The target is a protein containing the C-terminal domain of an electron transfer flavoprotein alpha subunit. Its binding site is largely acidic and spans several helices, a short strand and the neighbouring loops.

Target sequence: MVERRDKAGDEVNLEEAEMLICVGRGVQNKEDLAMIEELAELLTAEIGCTKTPASDWEWFSEERMVGLSGKKCKPSLYVSIGISGQIQHTVGVLDSKIIVTINTDENALMFNITDYGIVGDYAAVVPKLNEKLKSL

Starting antibody Fv: VH: QVQLQQPGAELVKPGASVKLSCKASGYTFTVYTIHWVKQRPGRGLEWIGRINPLFGLTAYNEKFKSKATLTVDKPSSTAYMALSSLTSADSAVYYCARIRYSLFPASTYWGQGTTLTVSS VL: QAVVTQESALTTSPGETVTLTCRSSTGAVTTSNYANWVQEKPDHLFTGLIGGTSNRVPGVPARFSGSLIGDKAALTITGGQTEDEAIYFCALIGASYAVFGGGTKLTVL

A model of the two together, with the target as the first chain:
């Protein structure tokens, strides 16, 4: 048996992503990732996460974890979904050009660095955002 | 039924340009990214790039940045790949495909491919 | 540059189980690489089999399954059939990239 090797394109690098969506512990149901994946497809965004979805829930590998112990990103657009905004995460995205946050908690620390905030349930907000984007 | 329809063959001369089409049907065109892939005998598959139809956002394999240009026409649900300054190395089968990176079951769809022959 | 490596060729027999592997030069393949498996039959007929490491594309026979084995993505054909003779490509995919392997030619004798 002969092993075949070919050269191919570049591998993903969250640190160089132009569009980034991150999910935090506020996204408690894995099936809800489907609507977030649709948003990512519409925006051509990479999907990252905080520690909980990577380390505790293992929905993502730790290569997609963003923050102090993870990737440091400077996308043109960063969308935060269900993320409290503790410094362990936010240091990874402080250089983003535009930060959008969707969170039920109006007091979430994430809003302190947010350019456009939506206080609400992501399960109601994201489908409406997806429908709006599809109508453009 | 999702379909990606491509012309079967194109014959062009060296130095010319060609615009290959991929007509999508059976789904909402703007929701899904279209990928383009090159196949030459013995060389496997080479990813050329992808385009987001909604905003026309592109990403290219560095090898193809100066060779390929991806566009879409939303009203006709058609993706296009223009190849410039053609040489014999560009002779290949070119596919469009709807491939999705997802944690959930998702269908993938491939066009039948366009065989491009660049011949003097 | 990332290189995706697959076995060049494998041979199996009807009814046997065969496993094809997909390795990345940059590290272990994980669920975050969203490994895809595509079957090519003669006359450039491409059929997606597996996406997201282990998610069978709707309509694909249950004998095809995807997994991670060690640091590699794997496609397992359980109880292979003569019509499974084909070339199988692995791809690692993200929002702005895809990296295809060289393909594994599976012969069913």
């Amino acid at each position: 048996m002969v092993e075949r090797r070919d050269k191919a394109g570049d591998e993903v690098n969250l640190e160089e992503a132009e569009m980034l969506i991150c999910v935090g512990r506020g996204v408690q149901n894995k099936e809800d990732l489907a609507m977030i994946e649709e948003l990512a497809e519409l925006l051509t965004a990479e999907i990252g996460c905080t520690k909980t979805p990577a380390s505790d829930w293992e929905w993502f590998s730790e290569e997609r974890m963003v923050g102090l112990s993870g990737k440091k990103c400077k996308p043109s657009l960063y969308v935060s979904i269900g993320i409290s905004g503790q410094i362990q995460h936010t240091v990874g995205v402080l250089d983003s050009k535009i930060i959008v946050t969707i969170n039920t908690d109006e007091n979430a620390l994430m809003f302190n660095i947010t350019d456009y905030g939506i206080v609400g349930d992501y399960a109601a907000v994201v489908p409406k955002l997806n429908e709006k984007l599809k109508s453009l | 039924q999702v379909q990606l329809q491509q012309p079967g063959a194109e014959l062009v001369k060296p130095g010319a340009s060609v615009k290959l089409s991929c007509k999508a049907s059976g789904y909402t065109f703007t929701v899904y990214t279209i990928h383009w892939v090159k196949q030459r005998p013995g060389r496997g598959l080479e990813w050329i790039g992808r385009i987001n139809p909604l905003f026309g956002l592109t990403a290219y394999n560095e090898k193809f940045k100066s060779k390929a240009t991806l566009t879409v026409d939303k009203p006709s649900s058609t993706a296009y790949m223009a190849l410039s300054s053609l040489t014999s190395a560009d002779s290949a089968v070119y596919y469009c495909a709807r491939i999705r990176y997802s944690l959930f079951p998702a269908s993938t769809y491939w066009g039948q491919g366009t065989t491009l022959t660049v011949s003097s | 540059q990332a290189v995706v490596t697959q076995e060049s060729a494998l041979t199996t027999s009807p009814g046997e189980t065969v496993t094809l592997t997909c390795r990345s030069s940059t590290g272990a393949v994980t669920t975050s690489n969203y490994a895809n498996w595509v079957q090519e039959k003669p006359d450039h007929l491409f059929t997606g089999l597996i996406g997201g490491t282990s998610n069978r594309v709707p309509g694909v026979p249950a004998r095809f399954s995807g997994s991670l084995i060690g640091d590699k993505a794997a496609l397992t054909i359980t109880g292979g059939q003569t019509e499974d003779e084909a070339i199988y490509f692995c791809a690692l995919i993200g929002a702005s990239y895809a990296v295809f392997g060289g393909g594994t030619k599976l012969t069913v004798l």

Residues are numbered sequentially along each chain. Initially, the heavy chain covers the target helix bearing E37 and E41 and reaches the C-terminus, while the light chain meets target D10 to V12, E46, S61 and R64. All structures and outcomes here are computed rather than measured, and real binding may differ.

## Variant 1

Heavy-chain Y101R is combined with light-chain A35V/S96N. The tyrosine hydrogen-bonds to the backbone of target A45, the serine grazes target E46, and the alanine has no lasting contact. The variant is predicted to bind better and becomes the parent sequence. The arginine keeps the backbone bond and adds a salt bridge to target E46, while the valine stays off the target and the asparagine touches it lightly. Charge pairing is the likeliest explanation, although no mutation is tested alone.

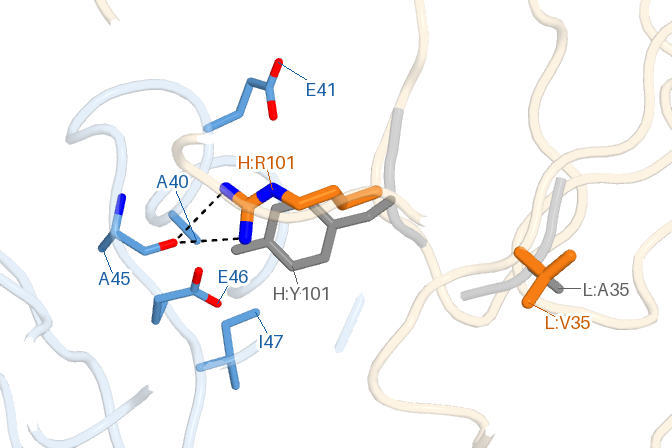
Heavy-chain Y101R and light-chain A35V (old side chains gray, new ones orange) with target E41, A45 and E46 (blue). In every panel, a dashed line is a polar contact in that particular model; the text counts only contacts that most of the models share.

## Variant 2

Heavy-chain L103Y accompanies light-chain N96Y/Y97N. The leucine's backbone bonds to target E37, and the asparagine brushes target G9, T44 and E46. Light-chain Y97 lies along target G9 to V12, bonding to the V12 backbone. The result is a large predicted loss, and the complex cannot be modelled reliably. Removing the aromatic ring from this target loop may contribute, as may crowding by the new tyrosines.

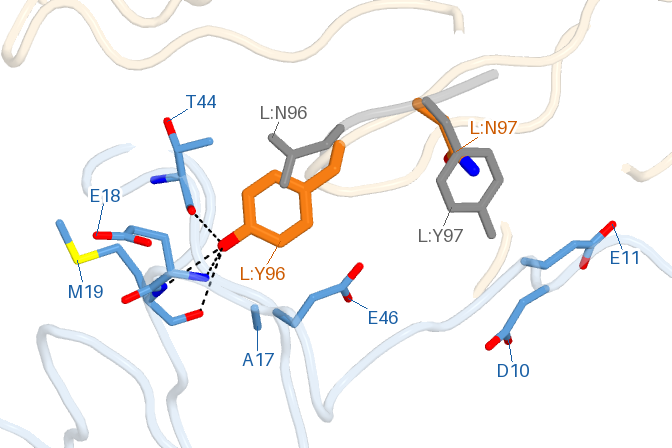
Light-chain N96Y/Y97N with target D10, E11, T44 and E46.

## Variant 3

Heavy-chain T30W/R50Y/L103I alters a threonine skimming target L42 and K134, an arginine resting on target T44, and the leucine bonded to target E37. Predicted binding is much weaker. No dependable pose emerges, so contacts cannot explain why, though the added aromatic bulk may fit poorly.

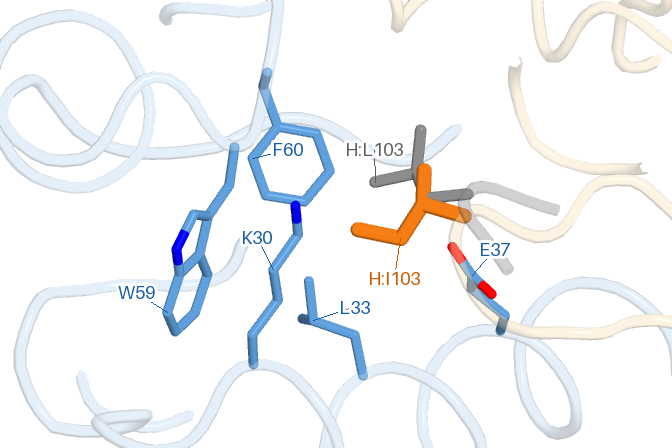
Heavy-chain L103I with target L33, E37, W59 and F60.

## Variant 4

Heavy-chain L54M is paired with light-chain S32H/Y34D. The leucine sits against target L42 and L133, the serine hydrogen-bonds to target S61 and R64, and the tyrosine leans on that same arginine. This variant is predicted to bind far worse, and its placement is uncertain. Histidine may be too large for the serine's niche, and aspartate adds negative charge facing an acidic target.

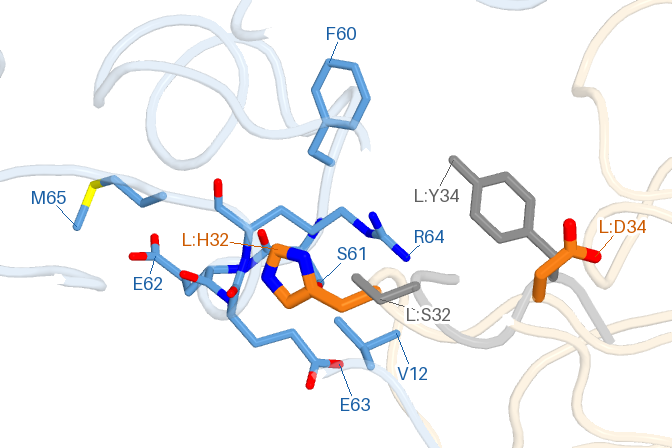
Light-chain S32H/Y34D, overlaid on the parent pose, with target S61, E63 and R64.

## Variant 5

Heavy-chain S102K joins light-chain T26R/Y97I. The serine and threonine hydrogen-bond to target E37 and E11 respectively, and the tyrosine covers target G9 to V12. A large predicted loss follows, with no trustworthy model of the complex. Basic residues seem natural partners for glutamates, but long side chains may not fit where short hydroxyl-bearing ones do. Losing the tyrosine could equally be responsible.

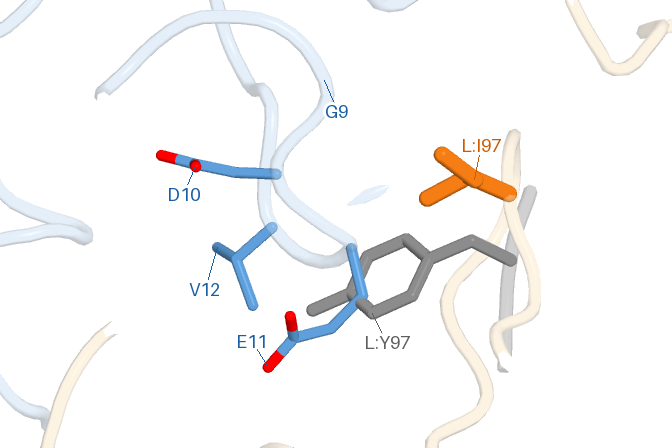
Light-chain Y97I with target G9 to V12.

## Variant 6

In heavy-chain T33S/L57D/F104Y, the original threonine bonds to target E41, the leucine grazes target T44, and the phenylalanine lies across target E31, L33, A34 and E37. The variant is predicted to bind much more weakly. The antibody shifts, the serine fails to hold target E41, and the tyrosine retains only target A34, although the aspartate bonds to target T44. A loosened grip on the helix probably outweighs that addition.

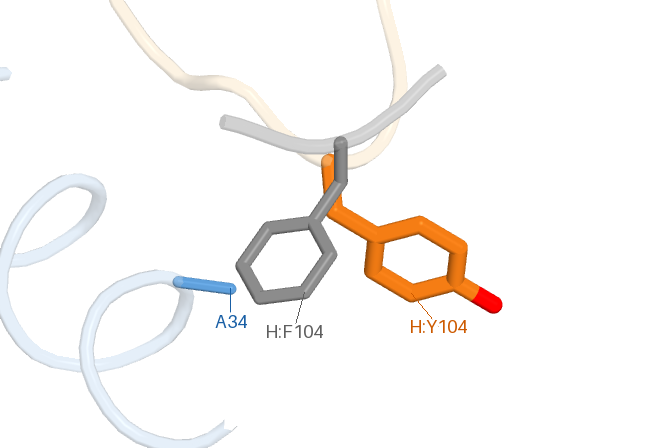
Heavy-chain F104Y with target A34, the parent overlaid on the variant's pose.

## Variant 7

Heavy-chain L57N changes only the leucine that grazes target T44. The variant is predicted to bind more tightly and becomes the parent sequence. The asparagine hydrogen-bonds to target D6 and T44 and rests against target R4. Nearby, heavy-chain R50 gains a salt bridge to target D6, and heavy-chain T58 pairs backbone to backbone with target R4 and D6, while heavy-chain N52 loses its bond to the target E41 backbone. A neutral amide, able to both donate and accept hydrogen bonds, appears to draw in the target's N-terminal loop.

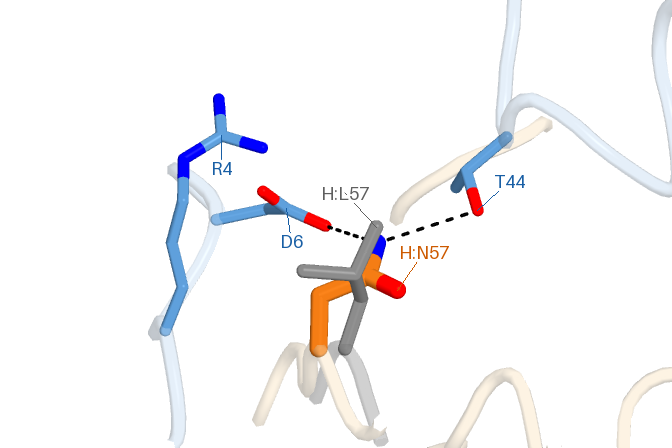
Heavy-chain L57N with target R4, D6 and T44.

## Variant 8

Light-chain G94N adds a side chain where glycine only brushes target E46. Predicted binding is worse. The asparagine bonds to the backbone of target E11, which also gains contacts with light-chain A2 and S24. However, heavy-chain R50 and N57 lose their bonds to target D6, suggesting that gripping one part of this loop pulls another away.

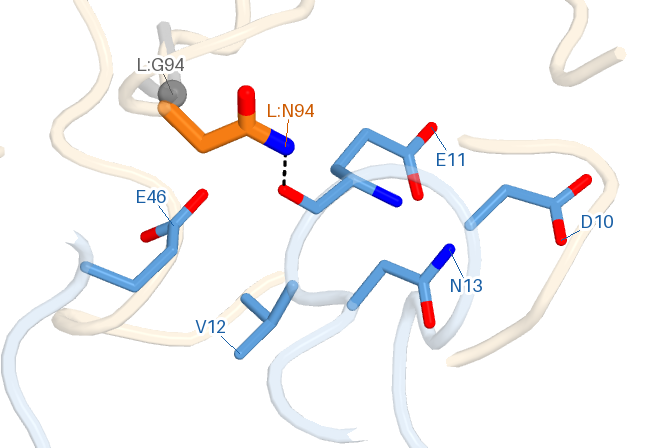
Light-chain G94N with target E11, V12 and E46.

## Variant 9

Heavy-chain L103I/F104Y is combined with light-chain S32R. The leucine and phenylalanine hold the target helix between K30 and E37, and the serine bonds to target S61 and R64. The predicted loss is large. In a displaced pose, the arginine pairs with target E37, the isoleucine scarcely reaches it, the tyrosine leaves the target, and heavy-chain T33 releases target E41. The new salt bridge seems a poor exchange for the original helix contacts.

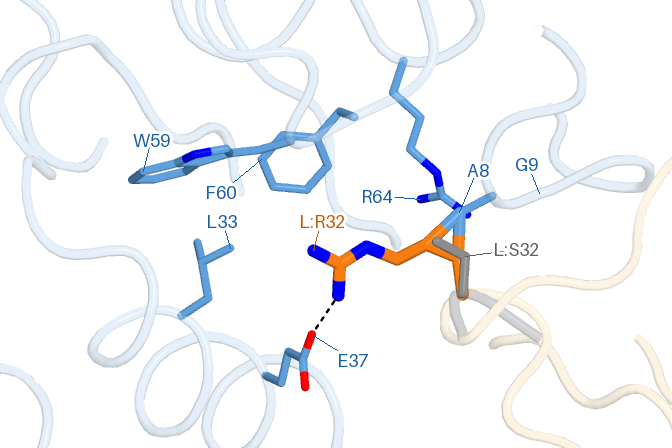
Light-chain S32R with target E37, F60 and R64, the parent overlaid on the variant's pose.

## Variant 10

Heavy-chain N52S/N57D comes with light-chain T31E. Both asparagines bond to target T44, the first also to the target L42 backbone and the second to target D6. The threonine lightly touches target S61. The variant is predicted to bind far more weakly. Both new heavy-chain residues keep only target T44, the glutamate finds no stable partner, and neighbouring bonds to target R4 and D6 disappear. Repulsion between the new aspartate and target D6 is a plausible cause, though it is not isolated here.

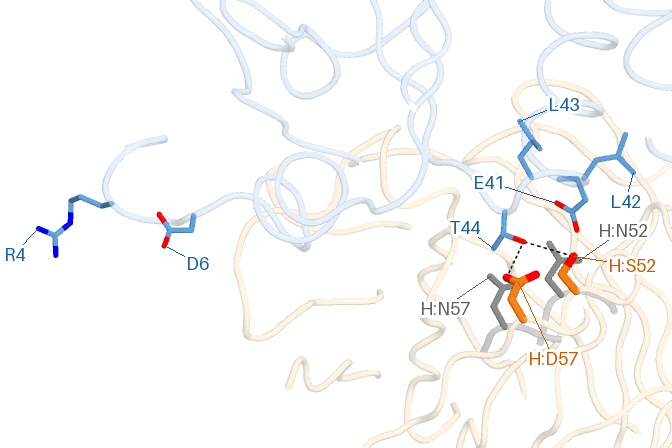
Heavy-chain N52S/N57D with target R4, D6, L42 and T44.

## Variant 11

Light-chain A95P replaces an alanine that nestles against target T44 and E46 and bonds to the latter through its backbone. This single mutation brings a large predicted loss. Proline still touches target E46, but the hydrogen bond vanishes, the pose moves, and heavy-chain contacts with target R4 and D6 are lost. Proline has no backbone NH to donate, which probably starts the disruption.

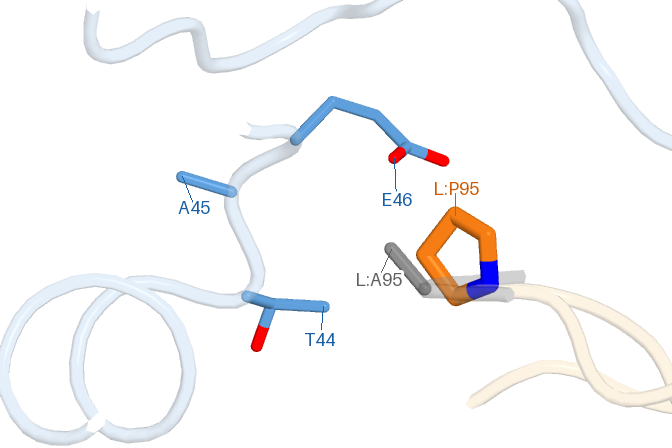
Light-chain A95P with target T44, A45 and E46.

## Variant 12

Heavy-chain L54V/I99L accompanies light-chain A95M. The original leucine contacts target L42 and L133, the isoleucine skims target E41, and the alanine bonds to target E46. The variant is predicted to bind much worse. Valine trades target L133 for L136, the new leucine makes no lasting contact, and methionine covers target T44 to E46 without the backbone bond. The heavy chain gains bonds at the target's C-terminus but loses those to target D6. The bulkier methionine may unsettle the fit, though the other mutations could contribute.

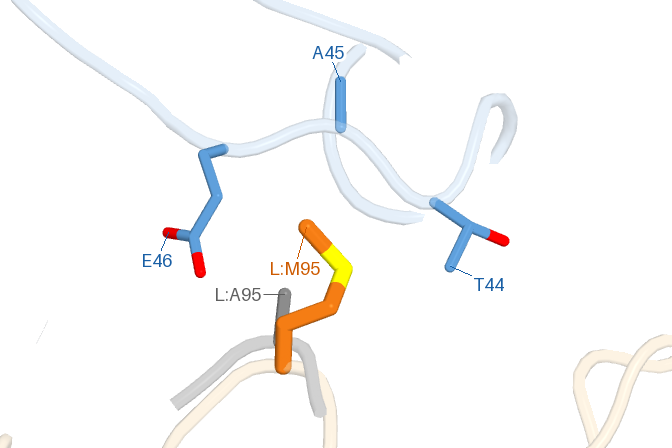
Light-chain A95M with target T44, A45 and E46.

## Variant 13

Heavy-chain S102L/F104E joins light-chain A95P. The serine bonds to target E37, the phenylalanine spreads over the same helix, and the alanine bonds to target E46. Predicted binding is far weaker. The antibody is repositioned, with the glutamate off the target and the proline lacking the backbone bond. The leucine's backbone reaches target E41, but heavy-chain T33 lets go of it. Proline is already costly alone, and an acidic residue probably suits this acidic helix poorly.

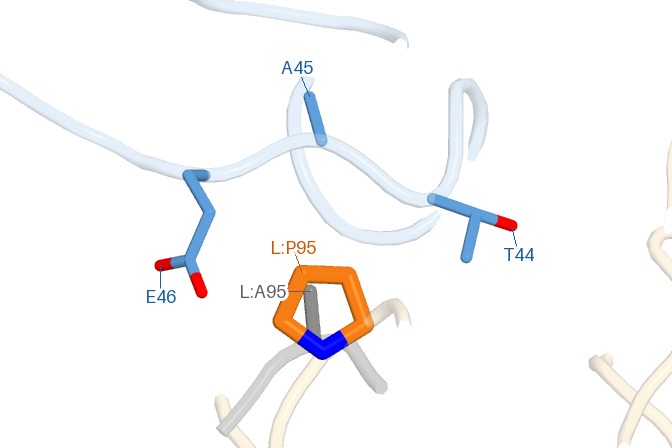
Light-chain A95P beside target T44 to E46.

## Variant 14

Heavy-chain T30E changes a peripheral threonine in light contact with target L42 and K134. The outcome is a predicted loss. The glutamate forms no salt bridge with the lysine, nor any other persistent contact. The contacts offer little explanation, although extra negative charge may be unfavourable near this target.

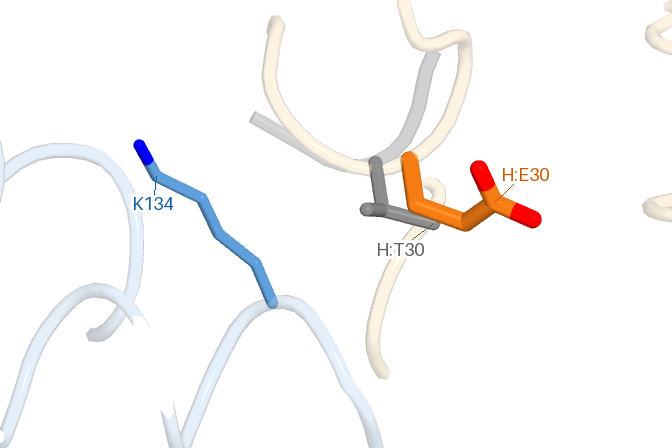
Heavy-chain T30E with target K134.

## Variant 15

Light-chain Y97T replaces the tyrosine that spans target G9 to V12 and bonds to the V12 backbone. The variant is predicted to bind more weakly. Threonine reaches only target E11, the pose changes, and heavy-chain contacts with target R4 and D6 fall away. The tyrosine's reach seems to help hold the whole N-terminal loop in place.

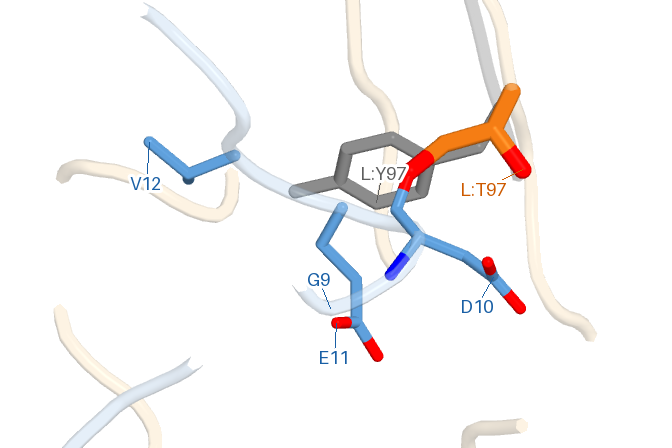
Light-chain Y97T with target G9 to V12.

## The resulting interface

The best design is variant 7, carrying heavy-chain L57N/Y101R and light-chain A35V/S96N. It is predicted to bind far better than the starting antibody, and its interface is modelled with confidence.

Final sequence: VH: QVQLQQPGAELVKPGASVKLSCKASGYTFTVYTIHWVKQRPGRGLEWIGRINPLFGNTAYNEKFKSKATLTVDKPSSTAYMALSSLTSADSAVYYCARIRRSLFPASTYWGQGTTLTVSS VL: QAVVTQESALTTSPGETVTLTCRSSTGAVTTSNYVNWVQEKPDHLFTGLIGGTSNRVPGVPARFSGSLIGDKAALTITGGQTEDEAIYFCALIGANYAVFGGGTKLTVL

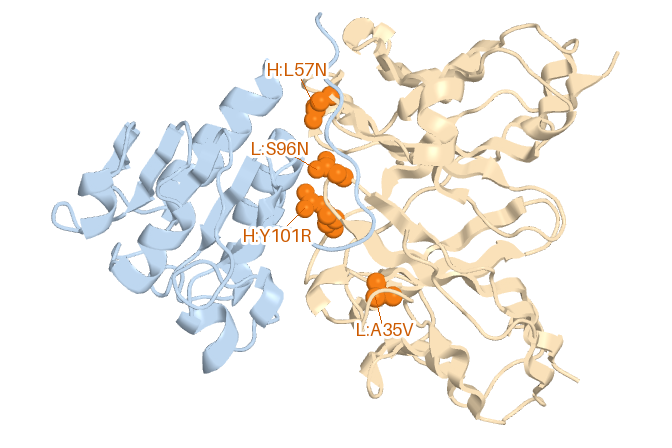
The final complex, with the target pale blue, the antibody pale orange and the mutated side chains as orange spheres.

The predictions favour a binder that holds the target's E37 to E41 helical face and its N-terminal loop together. The clearest preference is for a neutral amide at heavy-chain 57, linking target D6 and T44 with support from heavy-chain R50. Tyrosine at light-chain 97 secures the rest of that loop, while light-chain 95 appears to need a small residue with a free backbone NH for target E46.

Combined mutations give less direct support for arginine at heavy-chain 101, between target E41 and E46, and for small hydroxyl-bearing residues at heavy-chain 33 and 102 and light-chain 32. They also favour keeping hydrophobic heavy-chain F104 on the helix and heavy-chain L54 against target L42 and L133.

The predictions disfavour added acidic residues, proline at light-chain 95, and long side chains in place of close hydrogen-bonding ones. They also caution against new local contacts gained at the expense of the hold on target R4 and D6.